Engineer: Which surface of the target, the chaperone NapD from Zooshikella, does this nanobody cover? The target sequence, possibly one domain of the protein, is: MPSCNADSLPHFSSIIIYCLPDKNKQVIPALQSQAGTEVYSTDGKGKIIALLESPDYSSLMSSLKTFSHLPFVISCQLVFHYAADNEVAHEFFEKSLH

The starting nanobody is: QVQLQESGGGLVQPGGSLRLSCAASGFTPNIFEDRWYRQAPGEEREFVAFILIRSGRTNYADSVKGRFTISRDNGKNTLYLQMNSLKPEDTAVYFCVAFDVLSPPSWGQGTQVTVSS

This is the structural model for those sequences.
């Protein structure tokens, strides 16, 4: 990957991850280990709100696929997607656990 | 719902400095990022800078890097833009924007900055 000395702006996405309620504590570190992922809040009962910083839309979609395949995750939903140089509020879509 | 109020704009000579403020009121627990944008007459809106609320990490447009500093006082829910070495091309209406993880972004009404001899 080339160095990021260029001032390209990252994408920021808010994501709701639903997981098995009794596995909430186990899912959080798995999410936090993913590049660009910050766990923002959780109800402690299977709803986790995460912020994902990604370099482009393709990386965002790859991360959503990864999240949906984590153990104990039921689904993940994109809530908002902001490309920094093009301010676009993106309606959420659902991804189900496979 | 958050409301944003910019202040600190004005007329300044080239090479001068201004400090813009953006006060947030209302409930703001899920805001993750504040930004400054600017818009000159007849131009599209242009990104100036952002700051991430939790980490404090910042990013700047190339045109302002080294001259402008974004900062935030989390205790006062106030965003700042320190503008040094101002140039005529910095003339614009400056807007603050707050980005929320669960709600659409909130925009201020803007404050005019004019850099002229």
């Amino acid at each position: 990957m080339p160095s990021c000395n260029a001032d390209s702006l990252p994408h920021f996405s808010s994501i709701i991850i639903y997981c098995l309620p009794d596995k909430n504590k186990q899912v959080i570190p798995a999410l936090q280990s993913q590049a660009g992922t910050e766990v923002y809040s959780t109800d402690g009962k299977g709803k986790i709100i995460a912020l994902l910083e990604s370099p482009d839309y393709s990386s965002l979609m790859s991360s959503l696929k990864t999240f949906s395949h984590l153990p104990f995750v039921i689904s993940c939903q994109l809530v908002f997607h902001y490309a920094a140089d093009n301010e676009v509020a993106h309606e959420f879509f659902e991804k189900s656990l496979h | 719902q958050v409301q944003l109020q910019e202040s600190g704009g004005g007329l300044v000579q080239p090479g001068g400095s201004l400090r813009l403020s953006c006060a947030a009121s209302g409930f703001t627990p899920n805001i993750f990022e504040d930004r400054w944008y600017r818009q000159a007459p007849g131009e599209e809106r242009e990104f100036v800078a952002f700051i991430l609320i939790r980490s404090g990490r910042t990013n700047y447009a190339d045109s302002v890097k080294g001259r402008f500093t974004i900062s935030r006082d989390n205790g006062k829910n106030t965003l700042y833009l320190q503008m040094n070495s101002l140039k005529p091309e910095d003339t614009a209406v400056y807007f603050c924007v707050a980005f929320d993880v669960l709600s659409p972004p909130s925009w201020g009404q803007g404050t005019q900055v004019t850099v002229s001899s």

Analyst: It covers a face built mainly of strands and their adjoining loops. That face presents the target's aromatic F12, Y40, F80 and Y82, aliphatic I49 and L51, and acidic E38 and E53. Numbering is sequential along each chain, not by an antibody scheme. All structures and changes in binding here are computed, not measured.

Engineer: The first round makes F32N in the binder's CDR1. What happens?

Analyst: It is predicted to weaken binding greatly. The binder's F32 rests against the target's F12, Y40, L51 and Y82, whereas the N32 variant has no reliable placement. A small polar amide probably cannot replace a ring among such hydrophobic neighbours. The starting design remains the current lead.

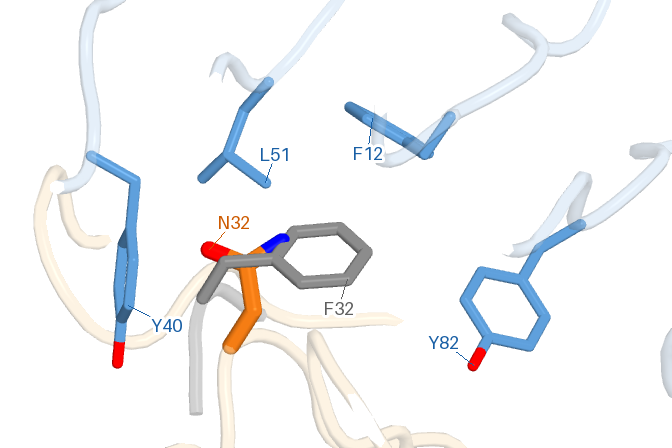
F32N is shown with the target's F12, Y40, L51 and Y82, with the old side chain gray, the new one orange and target residues blue. Here and below, any dashes link polar atoms that lie close in one sampled model; the text follows the consensus of the predictions, so the two can differ.

Engineer: What about V101L in CDR3?

Analyst: The modelled interface improves, making this the current lead. Leucine keeps valine's backbone hydrogen bond to the target's S14 and its packing on S14, Y40 and I49, and also reaches L51. The extra carbon seems to fill available hydrophobic space. Next door, the binder's D100 gains a backbone hydrogen bond to the target's Y82.

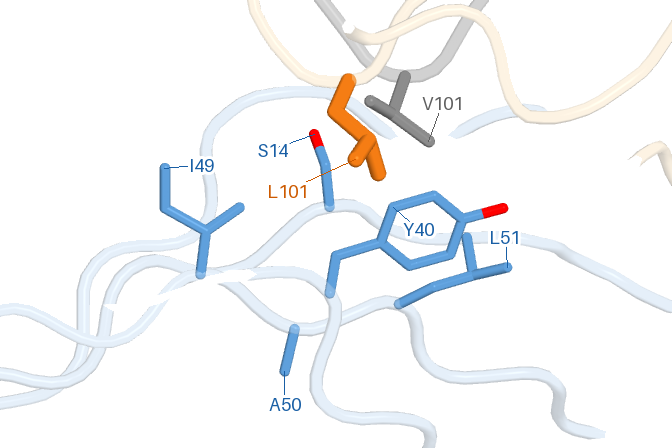
V101L is shown with the target's S14, Y40, I49, A50 and L51.

Engineer: And E33D, in CDR1?

Analyst: It scores below the current lead. The binder's E33 lies against the target's F12, which aspartate only grazes. Since the charge is unchanged, the loss of reach is the likely cause.

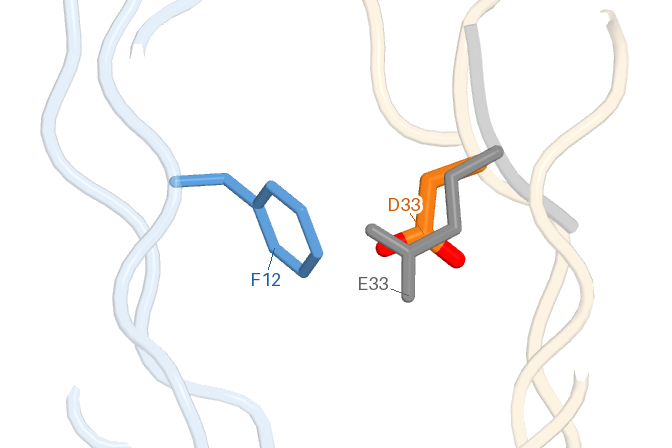
E33D is shown with the target's F12.

Engineer: How does F50L/L102Y fare, spanning CDR2 and CDR3?

Analyst: The predicted effect is negative. The binder's F50 covers the target's P10 and F12, while leucine there makes no lasting contact. The binder's L102 touches the target's I16 and I49, and tyrosine retains only I49. Both edits give up nonpolar packing, so either could be responsible.

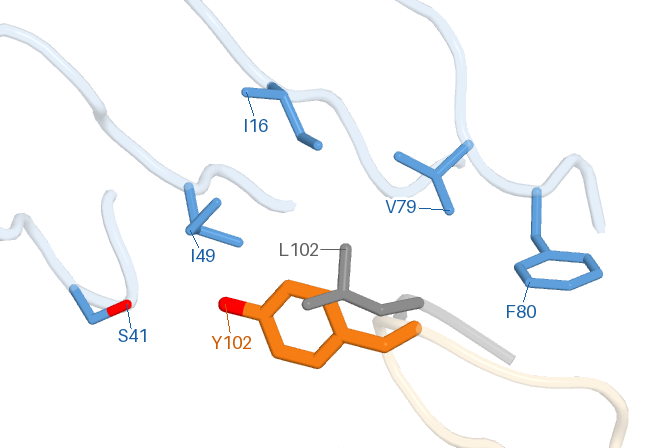
L102Y is shown with the target's I16, S41, I49, V79 and F80.

Engineer: What does L102V do alone?

Analyst: The modelled interface deteriorates. Valine stays on the target's I49 but misses I16, and the binder's D100 loses its backbone hydrogen bond to the target's Y82. With both a smaller and a larger residue missing I16, leucine's particular shape appears to suit this spot.

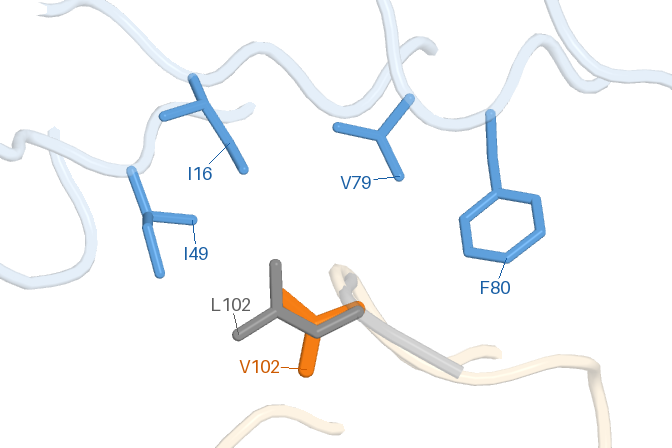
L102V is shown with the target's I16, I49, V79 and F80.

Engineer: What comes of L101F in CDR3?

Analyst: It scores far below the current lead, and the binder sits differently. Phenylalanine keeps the backbone hydrogen bond to the target's S14 and still touches L51, but trades Y40 and I49 for F12 and S13. The rigid ring may be too bulky for the space leucine occupies.

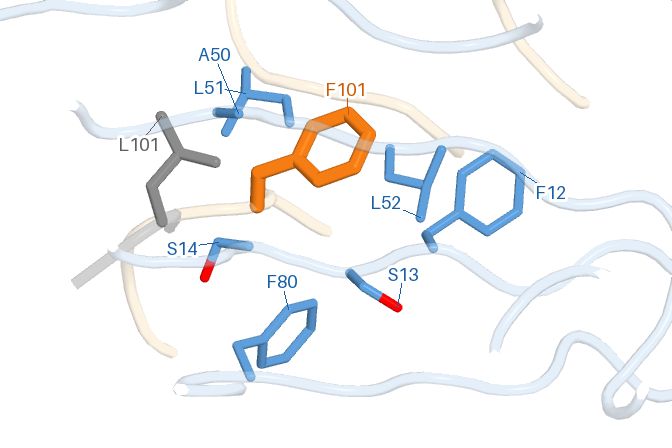
L101F is shown with target residues including F12, S13, S14, L51 and F80.

Engineer: And V97L/D100G, both in CDR3?

Analyst: The predicted effect is strongly negative, and the binder's position becomes uncertain. In the current lead, V97 has no persistent target contact, and D100 bonds to the target's Y82 through its backbone. Glycine might loosen the loop, or leucine might crowd its base, but the pair cannot distinguish these possibilities.

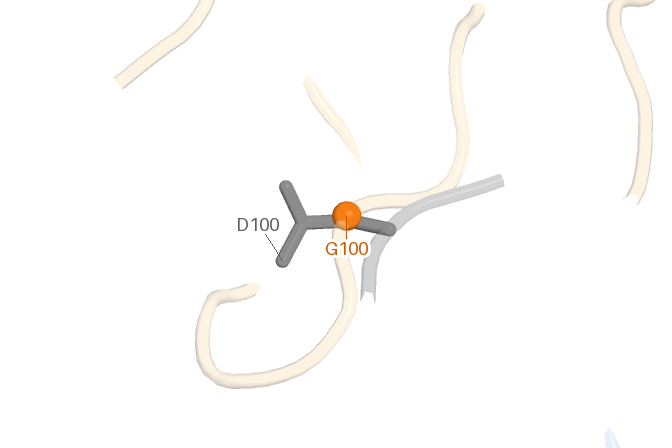
D100G is shown, with no target residue near enough to draw.

Engineer: What about D100E?

Analyst: Predicted binding is essentially unchanged. Glutamate preserves the backbone hydrogen bond to the target's Y82, and the binder's L102 picks up the target's V79. A bond made by the main chain can plausibly tolerate a longer acidic side chain. The current lead keeps D100.

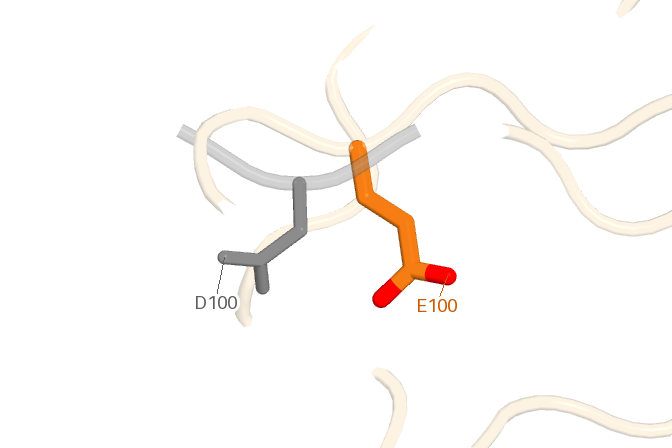
D100E is shown, with no target residue within drawing range.

Engineer: How does L101Q turn out?

Analyst: The modelled interface deteriorates sharply, with no trustworthy arrangement of the complex. Glutamine is close to leucine in size, but would put an amide where leucine meets the target's Y40, I49 and L51. Burying that group without good hydrogen-bond partners is probably costly.

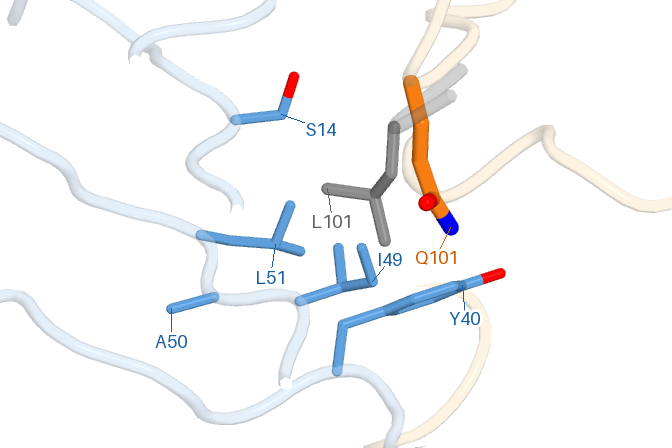
L101Q is shown with the target's S14, Y40, I49, A50 and L51.

Engineer: What is the effect of R57K in CDR2?

Analyst: It is inferior by the score. Arginine and lysine both form a salt bridge with the target's E53, so the contacts do not explain the drop. Arginine's broader charged group may pair better with the carboxylate.

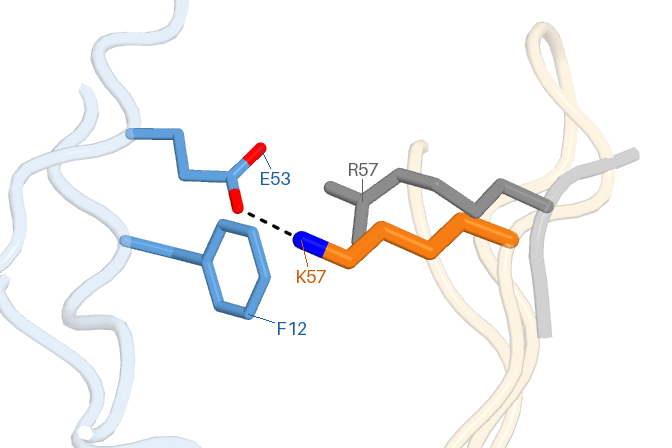
R57K is shown with the target's F12 and E53.

Engineer: And F32V, back in CDR1?

Analyst: Predicted binding weakens greatly, and no dependable pose emerges. Valine is nonpolar but presumably too short to span the target's F12, Y40, L51 and Y82 as phenylalanine does. Taken with asparagine, this suggests the site needs size as well as hydrophobicity.

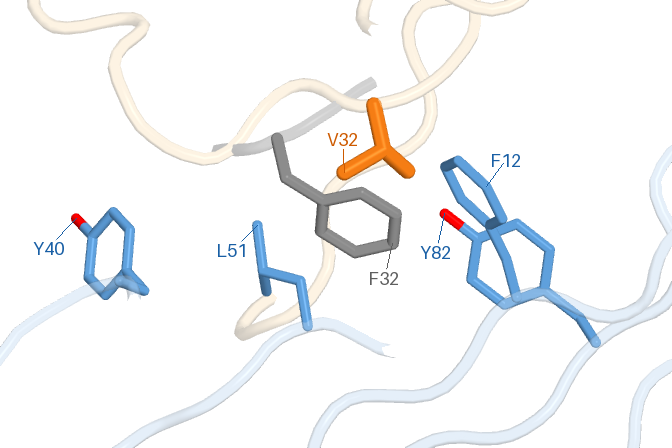
F32V is shown with the target's F12, Y40, L51 and Y82.

Engineer: What happens with S103G in CDR3?

Analyst: It scores below the current lead. Glycine retains serine's backbone hydrogen bond to the target's Y82, but the binder's neighbouring P104 comes away from the target's F80. Serine may help hold the local shape of the loop.

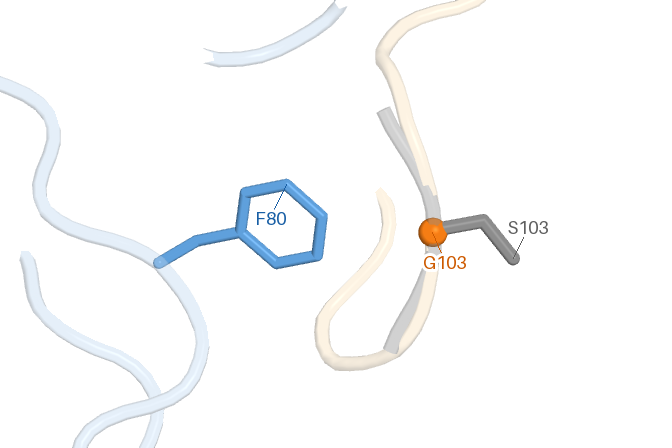
S103G is shown with the target's F80.

Engineer: How about F32W/D100Q?

Analyst: The pair is predicted to weaken binding. Tryptophan meets the same target residues as F32, while Q100 loses the backbone hydrogen bond to the target's Y82 and only brushes F80 and Y82. The binder's E33 and F47 also leave the target's F12 and L9, respectively. The larger ring could be shifting the binder, or glutamine could be altering CDR3; neither edit is isolated.

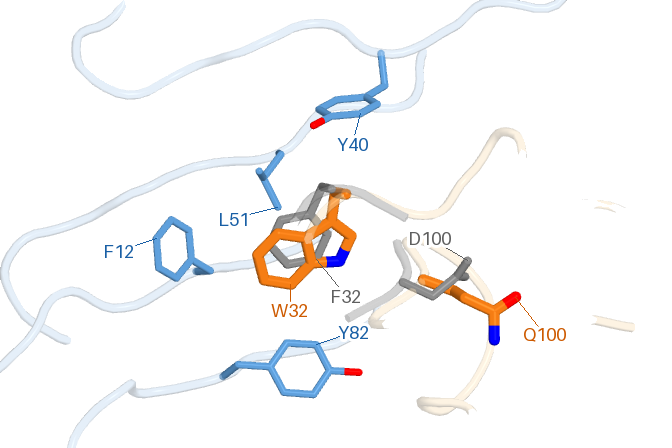
F32W/D100Q is shown with the target's F12, Y40, L51 and Y82.

Engineer: And L52A/F99I, in CDR2 and CDR3?

Analyst: This variant is far inferior by the score and cannot be placed with confidence. In the current lead, the binder's L52 leans on the target's F12, and F99 on the target's Y82. Alanine removes most of a hydrophobic side chain, while isoleucine adds branching beside the backbone. Either or both could disturb the fit.

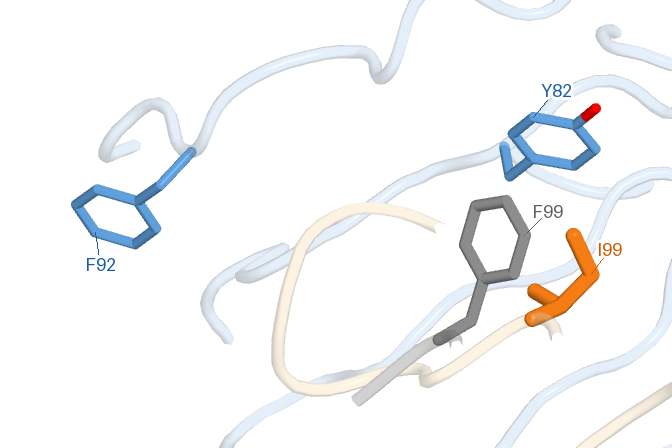
F99I is shown with the target's Y82 and F92.

Engineer: What does F99L do by itself?

Analyst: It is predicted to strengthen binding, and joins V101L in the current lead. Leucine sits against the target's Y82 just as phenylalanine does, so the contacts leave the gain unexplained. A smaller side chain that does not branch beside the backbone may settle there more easily.

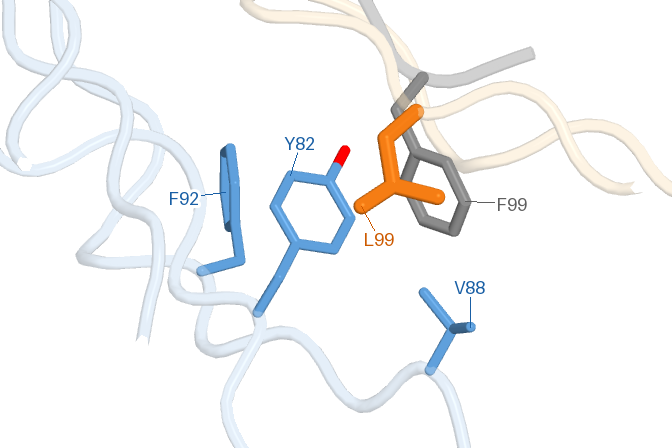
F99L is shown with the target's Y82, V88 and F92.

Engineer: What about E33M in CDR1?

Analyst: The predicted effect is large and negative, with no convincing pose. Methionine has the length to replace glutamate against the target's F12, but lacks its charge. Alongside E33D, that suggests both reach and acidity matter, although no salt bridge explains the need for acidity.

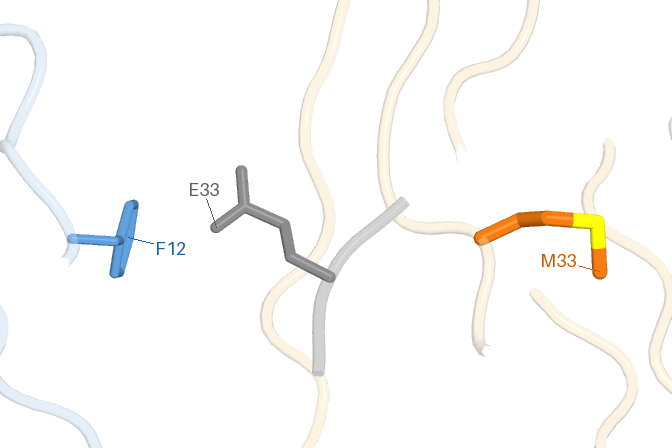
E33M is shown with the target's F12, the variant overlaid on the earlier design's pose.

Engineer: How does N59S/L99N compare?

Analyst: It scores about level with the current lead, which stays in place. In CDR2, serine skims the target's L9 as asparagine does. In CDR3, N99 maintains leucine's contact with the target's Y82. Asparagine resembles leucine in outline, so shape may matter more than hydrophobicity at 99, though the accompanying edit could mask an effect.

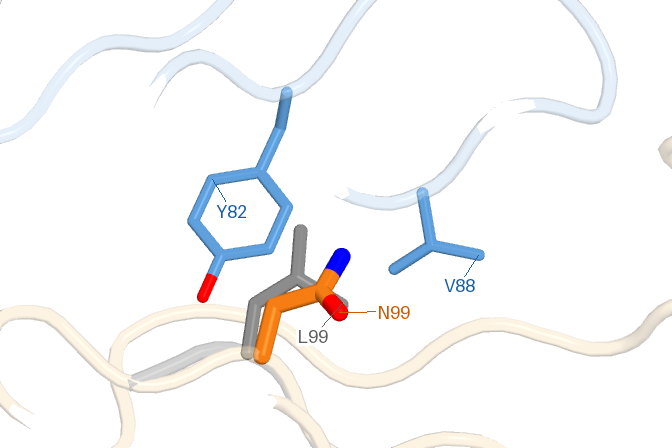
L99N is shown with the target's Y82 and V88.

Engineer: And D34M/P104G, in CDR1 and CDR3?

Analyst: The modelled interface improves, and both edits enter the current lead. Neither aspartate nor methionine at 34 holds a contact with the target, and G104 only skims the target's F80 and Y82, where proline rests on F80. The gains lie elsewhere: the binder's framework E44 hydrogen-bonds to and packs against the target's N86, and the binder's N59 settles onto the target's L9. Methionine might stabilise the nanobody internally, or glycine might let CDR3 relax, but neither can be credited separately.

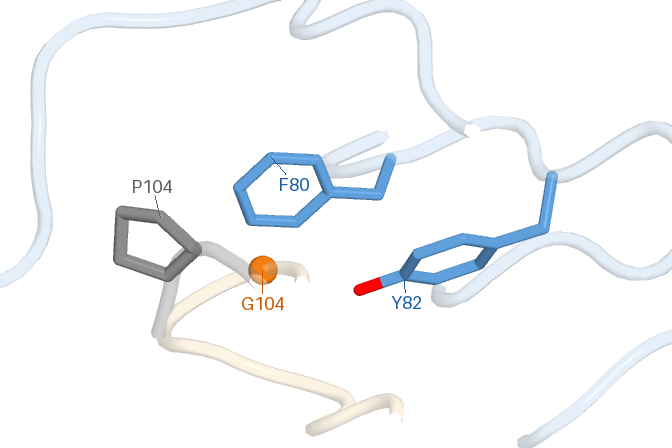
P104G is shown with the target's F80 and Y82.

Engineer: Which design is best overall?

Analyst: The one carrying D34M/F99L/V101L/P104G, which scores far above the start and has a confidently predicted interface. Its sequence is: QVQLQESGGGLVQPGGSLRLSCAASGFTPNIFEMRWYRQAPGEEREFVAFILIRSGRTNYADSVKGRFTISRDNGKNTLYLQMNSLKPEDTAVYFCVALDLLSGPSWGQGTQVTVSS

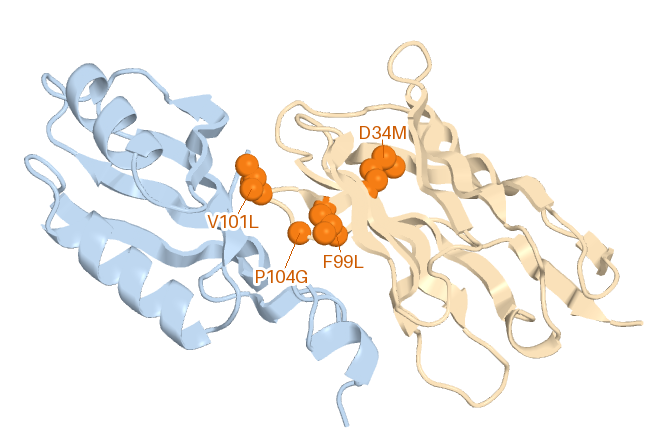
The whole final complex is shown with the target pale blue, the binder pale orange and the side chains that differ from the start as orange spheres.

Engineer: So what does this target want from a binder?

Analyst: The predictions favor closely fitted hydrophobic side chains at the centre: phenylalanine at binder position 32, against the target's F12, Y40, L51 and Y82; leucine at 101, against Y40, I49 and L51; and leucine at 102, across I16 and I49. Position 99 favors leucine over phenylalanine beside the target's Y82 and may tolerate asparagine. The binder's F50 and L52 help cover the target's F12, though both change only in paired edits.

Around that centre, the predictions favor glutamate at binder position 33, arginine at 57 facing the target's E53, serine at 103, either acidic residue at 100, and M34 together with G104. The final model also has CDR3 backbone hydrogen bonds to the target's S14 and Y82, a salt bridge from the binder's R54 to the target's E38, and framework contacts along the target's A84 to V88, although R54 and those framework residues go untested.

The predictions argue against small side chains at 32, a polar or aromatic one at 101, shortening 33 or 102, removing the charge at 33, and glycine at 103. Even conservative swaps can lower predicted binding, so each position needs the right shape as well as the right chemistry.